# Mutating a nanobody against an Arthrobacter envelope stress response protein

The target is an Asp23/Gls24 family envelope stress response protein from an unclassified Arthrobacter, possibly a single domain of it. The site spans a helix near the N terminus, neighbouring strands and loops, and the C-terminal tail. Every complex here was modelled, so the binding outcomes are predictions and not measurements.

Target sequence: MSKDQLALRVEEIITGVEGVAGLYPARSAILAGIARTLGADETLVDVDVSGSRLAVRARIAALTDTAAPRLVREVAAAIRAGLAREPDTSSLQVTVEITVCGFADTQFS

Starting nanobody: QVKLQESGGGLVQPGGSLRLSCASSVPISSLRRTGWYRQAPGKQRELVAGISSRGRTNYADSVKGRFTISRDDAKNTVFLQMNSLTTEDTAVYYCNAHHMRDGLLRRYWGQGTQVTVSS

Predicted complex (target, then binder):
């Protein structure tokens, strides 16, 4: 599984967690100045593999009235569980850093 | 605002085919990702197929080789061609899209279309 495919897999996991309203551009994409032109799949979740370690970082929006610390724990748990089921990542030591960067509701007007 | 409307569901015999359509209220070229999920009674919703803005596809293992996702930007429509259907494919199928708005990736869902595979 490539780094890009892994980032997409994690994105799918995150967006499937109840209470997540959306994803912000990854910190690496913001630093590179490409956040406004996002059409590339690899820029929403930062994934770094080093030896037997896998670091995952994401910036999320929570639904209004969601307890952010609980949501962070639930998202991290979902990522760990999902990656534990994948043969390519099941043996890696996974570090997950989830930051709630904003709040939104479930609908746009 | 992104609105998604599914169509093409129905009753089909095992081994048959159906083609689902998902019409978007915005250009599908502006969507980061579109795809199909399904949910059978009493089961969790699962990803079936996805297609990125650049045309890269992914499939659940259970449908690989039988289902094909595609898009027609001129029609603002995403399609799911489902071949060699079995009773295990019976579910409500939901169109899903991700859209960047105000710097935030948001997800949108259609209302769903029923697919029933029965002899």
């Amino acid at each position: 599984m490539s780094k890009d495919q892994l980032a997409l897999r994690v994105e799918e996991i995150i967006t499937g967690v109840e209470g997540v309203a959306g994803l912000y551009p990854a910190r690496s994409a913001i630093l590179a100045g490409i956040a406004r032109t996002l059409g590339a799949d690899e820029t929403l979740v930062d994934v770094d593999v080093s030896g037997s370690r896998l670091a995952v970082r994401a910036r999320i929006a929570a639904l209004t009235d969601t307890a952010a610390p609980r949501l962070v724990r639930e998202v991290a748990a979902a990522i760990r569980a999902g990656l534990a089921r994948e043969p390519d990542t099941s043996s890696l030591q996974v570090t997950v850093e989830i930051t709630v960067c904003g709040f939104a509701d479930t609908q746009f007007s | 605002q992104v609105k998604l409307q599914e169509s093409g569901g129905g009753l089909v015999q095992p081994g048959g085919s159906l083609r689902l359509s998902c019409a978007s209220s915005v250009p599908i070229s502006s969507l980061r990702r579109t795809g199909w999920y399904r949910q059978a009674p009493g089961k969790q919703r699962e990803l079936v197929a996805g297609i990125s803005s650049r045309g890269r596809t992914n499939y659940a293992d259970s449908v690989k080789g039988r289902f094909t996702i595609s898009r027609d930007d001129a029609k603002n429509t995403v399609f799911l061609q489902m071949n060699s259907l079995t009773t295990e494919d019976t579910a409500v199928y939901y169109c899903n899209a991700h859209h960047m708005r105000d710097g935030l990736l948001r997800r949108y869902w259609g209302q769903g279309t029923q697919v029933t595979v029965s002899s």

Residues are numbered sequentially along each chain, without an antibody numbering scheme. Mutations were always in the binder, and each mutant was made from and compared with the parent, the best design so far. The starting nanobody could not be placed reliably on the target.

## 1. S52N and G103E

With S52N in CDR2 and G103E in CDR3, predicted binding was weaker. Neither parent nor mutant settled into a trustworthy pose, so there were no contacts to explain the difference.

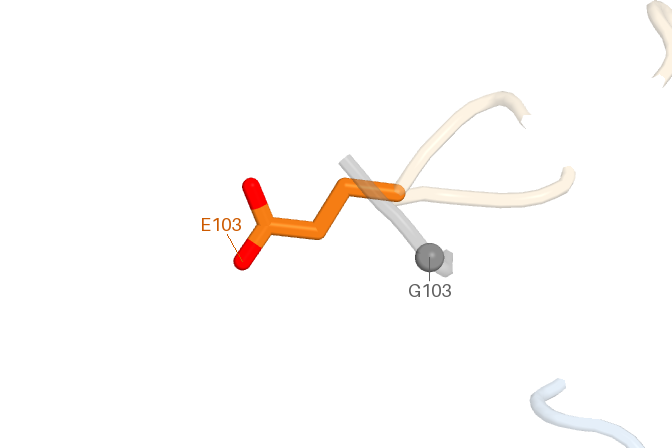
G103E, with the old residue in gray and the new in orange; target residues, blue in these close-ups, are too distant to appear. Throughout, dashed lines are the polar contacts of just the one model drawn; the description keeps to bonds found in a majority of the models.

## 2. R107V

R107V, in CDR3, gave a far better predicted binder and became the parent. A defined pose emerged, with Val107 resting against the target's Thr15 and Ala21, pairing backbone to backbone with Ala21, and making a backbone hydrogen bond to the target's Thr106. Valine is compact and favors extended strands, so it probably suited this pairing better than a long, charged arginine.

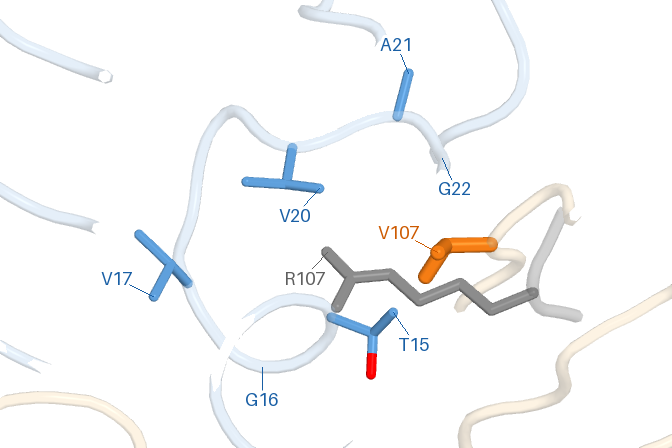
R107V beside target Thr15, Val20, Ala21 and Gly22.

## 3. H98Y and G103K

The CDR3 pair H98Y and G103K was expected to reduce affinity greatly. Tyr98 kept the histidine's packing and hydrogen bond with target Thr15. Lys103 lay against target Pro25 and Arg36, where glycine had only grazed Leu23 through Pro25. Lysine near arginine may have been repulsive, but either mutation could have been responsible.

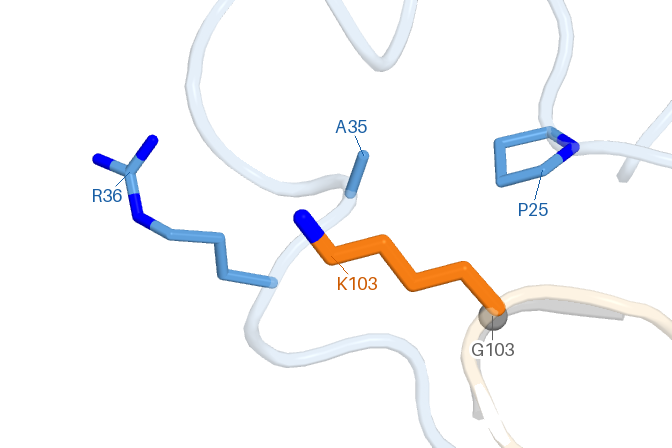
G103K with target Pro25, Ala35 and Arg36.

## 4. G103N

G103N alone left predicted binding about the same, and the parent stayed. Asn103 leaned on target Pro25, while the binder's Trp109 lost contact with target Phe108. Glycine was evidently not essential here.

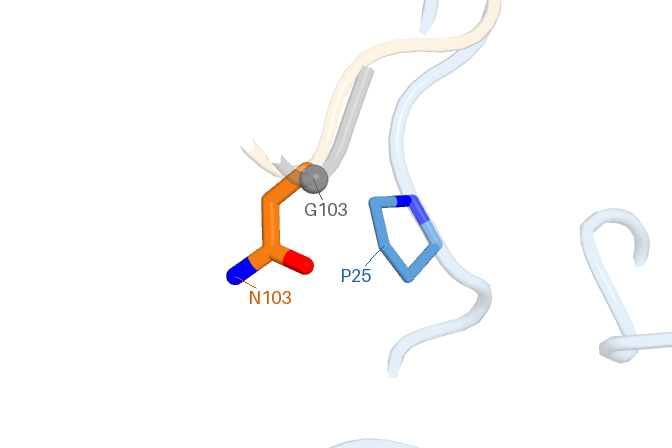
G103N next to target Pro25.

## 5. R56T and H98R

Combining R56T in CDR2 with H98R made predicted binding stronger, and both were carried forward. Position 56 had no lasting target contact before or after. Arg98 preserved the histidine's interactions with target Thr15 and added a salt bridge to Glu11, plausibly the useful change on this acidic helix, though it was not tested alone. The binder's Arg33 also gained contact with target Leu8, and its Tyr37 with Glu12 and Thr15.

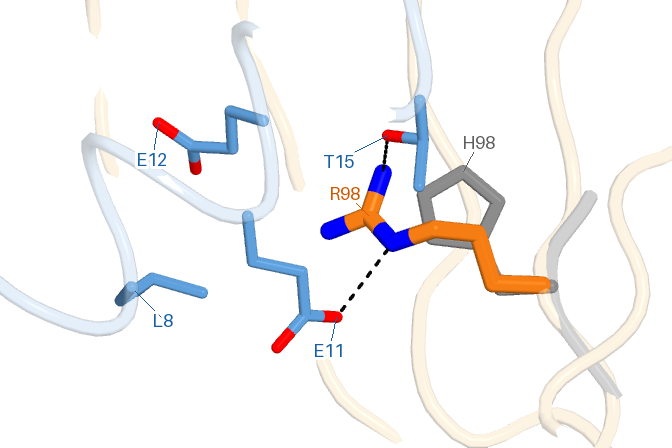
H98R facing target Leu8, Glu11, Glu12 and Thr15.

## 6. R54N

R54N, in CDR2, was essentially tied with the parent by the score and was not kept. It removed a salt bridge to target Asp41 and put nothing in its place. Exposed ion pairs compete with water, which may be why this one was dispensable.

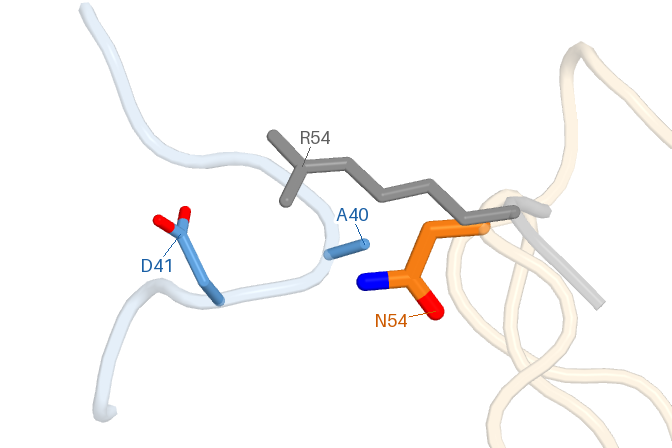
R54N near target Ala40 and Asp41.

## 7. R33Y

The CDR1 mutant R33Y was a much poorer predicted binder. Tyrosine touched target Leu8 as arginine had, but the pose shifted. The binder's CDR2 gained contacts with target Asp41, while its framework Tyr37 lost its hold on Glu12, Thr15 and Gly16. Arginine's charge may have helped seat the nanobody on the acidic helix.

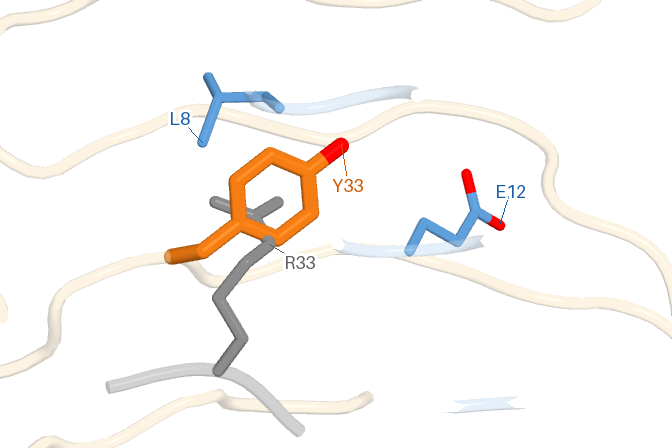
R33Y with target Leu8 and Glu12.

## 8. R98K and V107Q

Together, R98K and V107Q were expected to leave affinity about unchanged, so the parent remained. Lys98 held on to target Thr15 but lacked the Glu11 salt bridge. Gln107 gave up valine's backbone pairing with target Ala21 and instead hydrogen-bonded to the backbones of Thr15 and Val20, perhaps offsetting the losses.

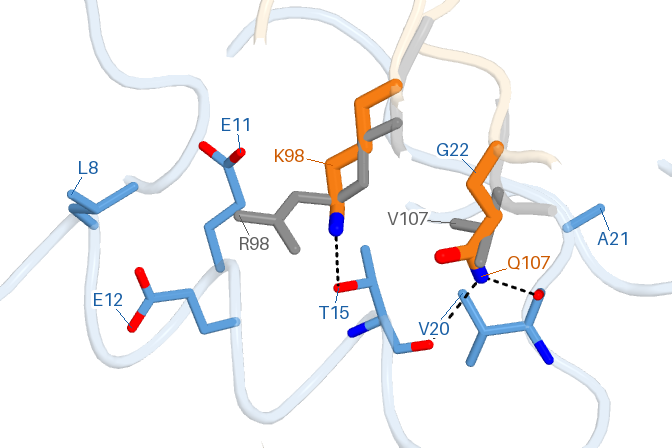
V107Q and R98K among target Glu11, Thr15, Val20 and Ala21.

## 9. R33Y and L105I

Pairing R33Y with L105I in CDR3 was inferior by the score. This time Tyr33 hydrogen-bonded to target Glu12 as well as touching Leu8. Ile105 retained the backbone bond to target Leu23 and contact with Leu44, but lost leucine's packing on Glu11 and Leu23. Since R33Y had been costly alone, the drop could not be pinned on isoleucine.

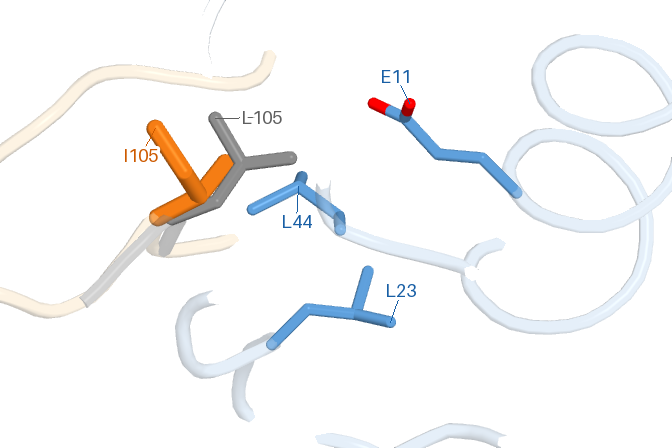
L105I beside target Glu11, Leu23 and Leu44.

## 10. G103A and R106D

Predicted binding was much weaker with G103A and R106D, both in CDR3. Ala103 met target Pro25, and Asp106, like the arginine, only skimmed Ala21 and Gly22. The binder's Arg98 lost its hydrogen bond to target Thr15. Because position 103 had tolerated asparagine, the likelier cause was reversing a charge near an acidic target.

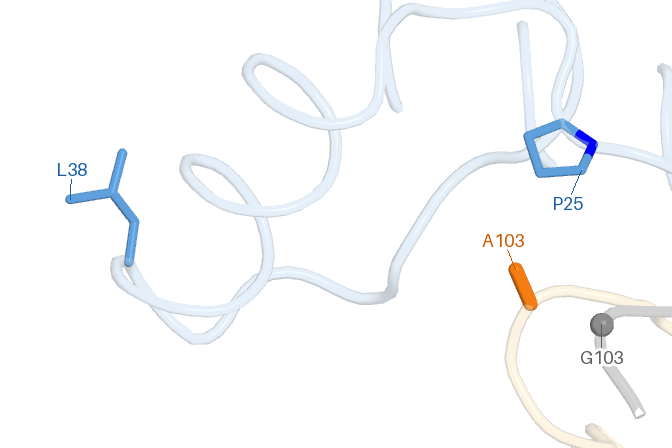
G103A with target Pro25 and Leu38.

## 11. Y108V

Y108V, at the end of CDR3, was expected to be a far weaker binder. The tyrosine had no consistent target contact and valine merely brushed the target's Ser109, so direct contacts explained little. The binder's Tyr37 lost interactions with target Glu12 and Thr15, suggesting that the aromatic ring had supported the pose indirectly.

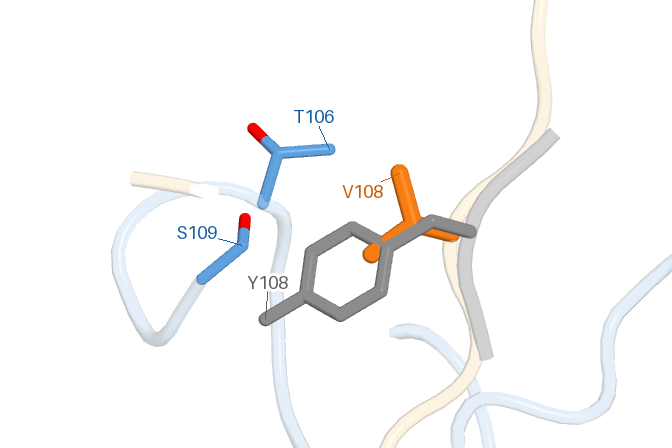
Y108V near target Thr106 and Ser109.

## 12. N58L and L105F

N58L in CDR2 plus L105F gave a comparable predicted binder, which was not adopted. Leu58 exchanged a hydrogen bond to target Glu12 for packing against Arg9 and Glu12. Phe105 kept the backbone bond to target Leu23 and contact with Leu44, but leaned on Glu42 instead of Glu11 and Leu23. This patch apparently had room for a larger hydrophobic group.

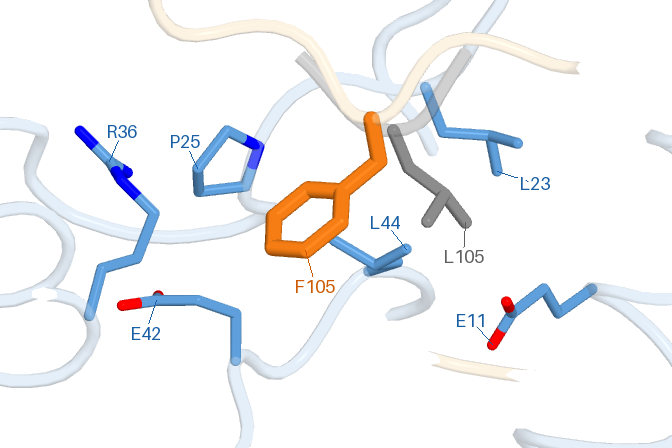
L105F among target Glu11, Leu23, Glu42 and Leu44.

## 13. R98H and V107Q

The mutant carrying R98H and V107Q was far inferior by the score. His98 only packed against target Thr15, without arginine's hydrogen bond or Glu11 salt bridge, and Gln107 again bonded to the Thr15 and Val20 backbones. Mutant 8 differed only in having lysine at 98 and had matched the parent. That pointed to a need for a long, positive side chain, which the mostly neutral histidine could not supply.

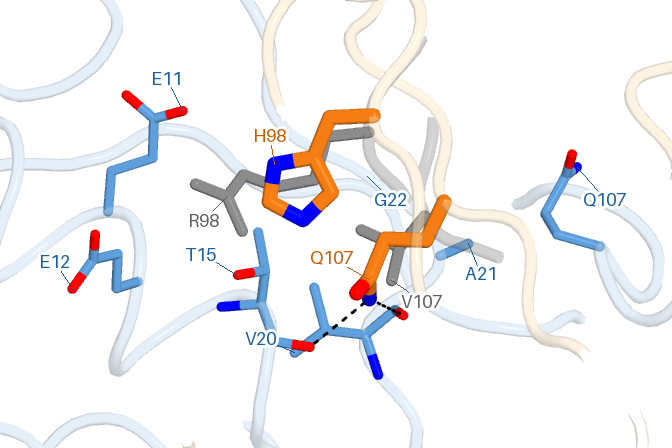
V107Q and R98H with target Glu11, Thr15, Val20 and Ala21.

## 14. L104G and V107T

L104G and V107T, both in CDR3, were expected to reduce affinity. Leu104 had covered target Gly22, Leu23, Tyr24 and Ala61, a patch that glycine hardly reached. Thr107 preserved the backbone pairing with target Ala21 and added a hydrogen bond there, but no longer packed on Thr15. Both removed nonpolar surface, so either could have contributed.

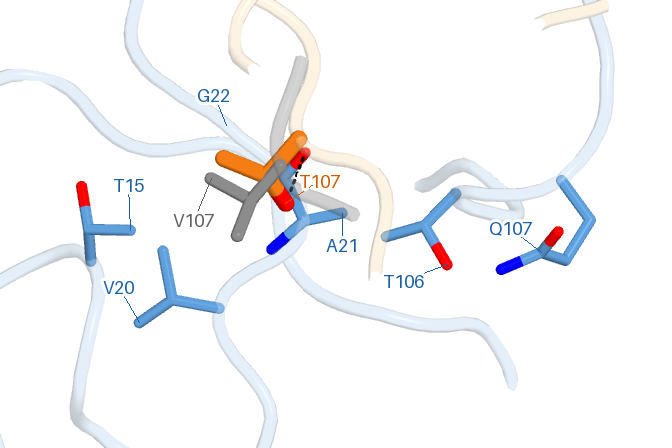
V107T alongside target Thr15, Val20, Ala21 and Thr106.

## 15. R106Q and V107Q

With glutamines introduced by R106Q and V107Q, predicted binding was far weaker. Gln106 remained only loosely in touch with the target. Gln107 bonded to the backbone of target Thr15 but lost valine's packing and Ala21 pairing, and the binder's Tyr37 lost its hydrogen bonds to the helix. Since Gln107 had been tolerated beside Lys98, its cost seemed to depend on its neighbours.

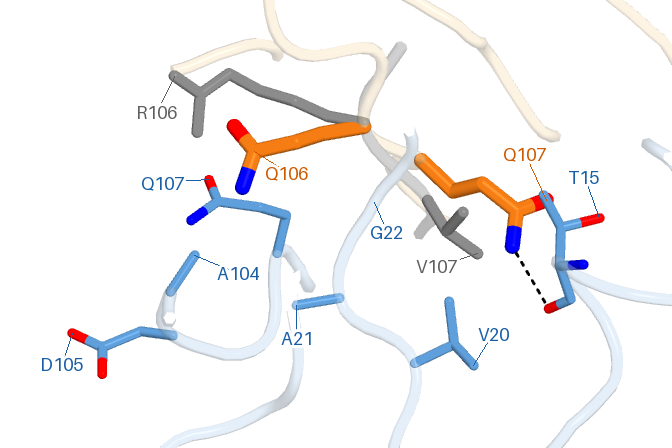
V107Q and R106Q near target Thr15, Ala21, Ala104 and Asp105.

## 16. R33I

R33I produced a much poorer predicted binder. Isoleucine made only glancing contact with target Leu8 and Glu11, where arginine had packed on Leu8. Tyrosine had kept that packing and still fared badly, so the missing positive charge was the more consistent explanation.

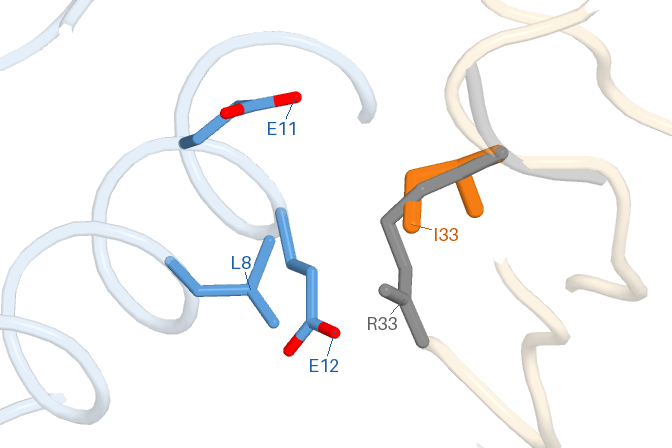
R33I facing target Leu8, Glu11 and Glu12.

## 17. R54S and N58H

The CDR2 mutations R54S and N58H were expected to give a weaker binder. Ser54 dropped the salt bridge to target Asp41, and His58 scarcely reached Glu12, losing asparagine's hydrogen bond. As the bridge had been dispensable, suspicion fell on histidine, which unlike leucine offered no substitute packing.

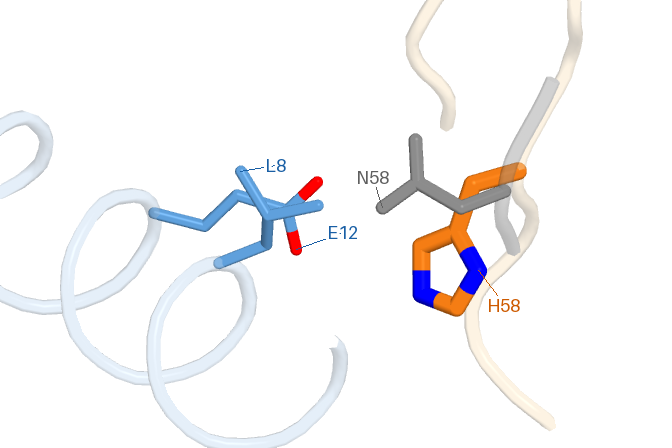
N58H near target Leu8 and Glu12.

## 18. R106G and Y108F

R106G with Y108F weakened predicted binding. Gly106 just grazed target Ala21 and Gly22, as arginine had, and Phe108 made faint contact with the target's Gln107. The binder's Arg32, Arg33 and Tyr37 lost contacts with target Ala40, Leu8 and Glu12, respectively. Glycine may have loosened CDR3, although the missing hydroxyl could also have mattered.

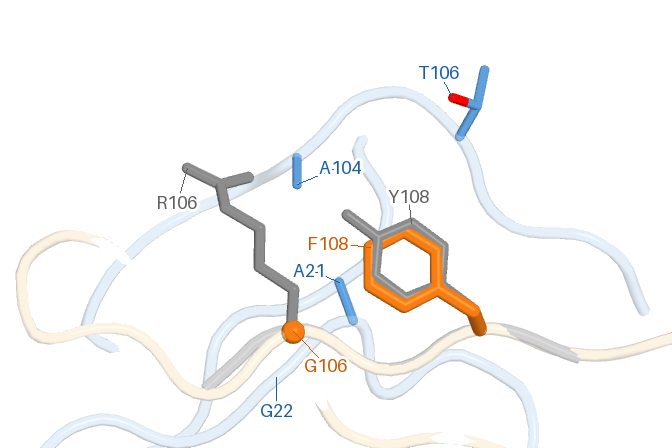
R106G and Y108F with target Ala21, Gly22, Ala104 and Thr106.

## 19. R98K and R106L

R98K combined with R106L was expected to enhance affinity, and this mutant became the parent. Leu106 packed against the target's Thr106, where arginine had made only fleeting contacts nearby. Lys98 still lay on target Thr15, without the hydrogen bond or Glu11 salt bridge, and the binder's Leu104 lost contact with target Gly22 and Ala61. The new packing on the tail was a plausible source of the gain, but neither mutation was tested alone.

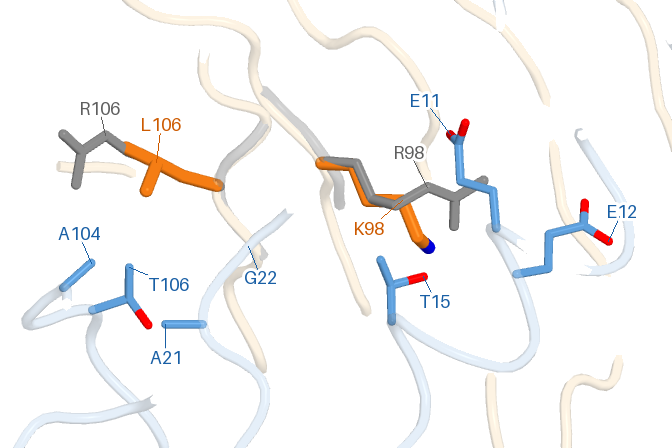
R98K and R106L among target Glu11, Thr15, Ala21 and Thr106.

## What this target wants from a binder

Mutant 19 was the best overall, a far better predicted binder than the start, with a confidently modelled interface. It carried R56T, H98K, R106L and R107V.

Final nanobody: QVKLQESGGGLVQPGGSLRLSCASSVPISSLRRTGWYRQAPGKQRELVAGISSRGTTNYADSVKGRFTISRDDAKNTVFLQMNSLTTEDTAVYYCNAKHMRDGLLLVYWGQGTQVTVSS

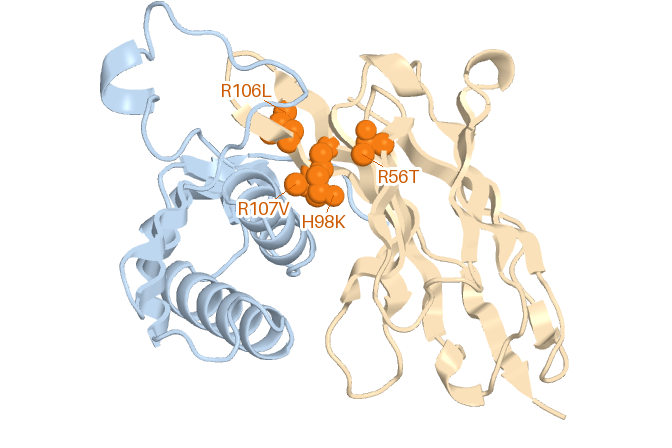
The final complex, with the target in pale blue, the binder in pale orange and the mutated side chains as orange spheres.

The predictions favored a nonpolar CDR3 stretch whose backbone paired with the target's strand: binder Leu105 with target Leu23, and Val107 with Ala21. Valine at 107 was the clearest single gain. Around it, binder Leu104 covered target Leu23 and Tyr24, and Met100 and Leu105 met Leu44. The binder's Leu106 through Gln111 held the target's tail, with tyrosine preferred at 108.

Facing the acidic helix, the models favored positive side chains. In the final complex, binder Arg32 formed a salt bridge with target Glu11 and Arg33 with Glu12, while position 98, over Thr15, did best as lysine or arginine. Binder Tyr37, Leu47 and Asn58 also engaged target Glu12.

The predictions argued against replacing the binder's Arg33 with tyrosine or isoleucine, shrinking Tyr108 to valine, or returning to arginine at 107 or histidine at 98. Less certainly, since they came only in pairs, they disfavored lysine at 103, glycine at 104, and aspartate, glutamine or glycine at 106.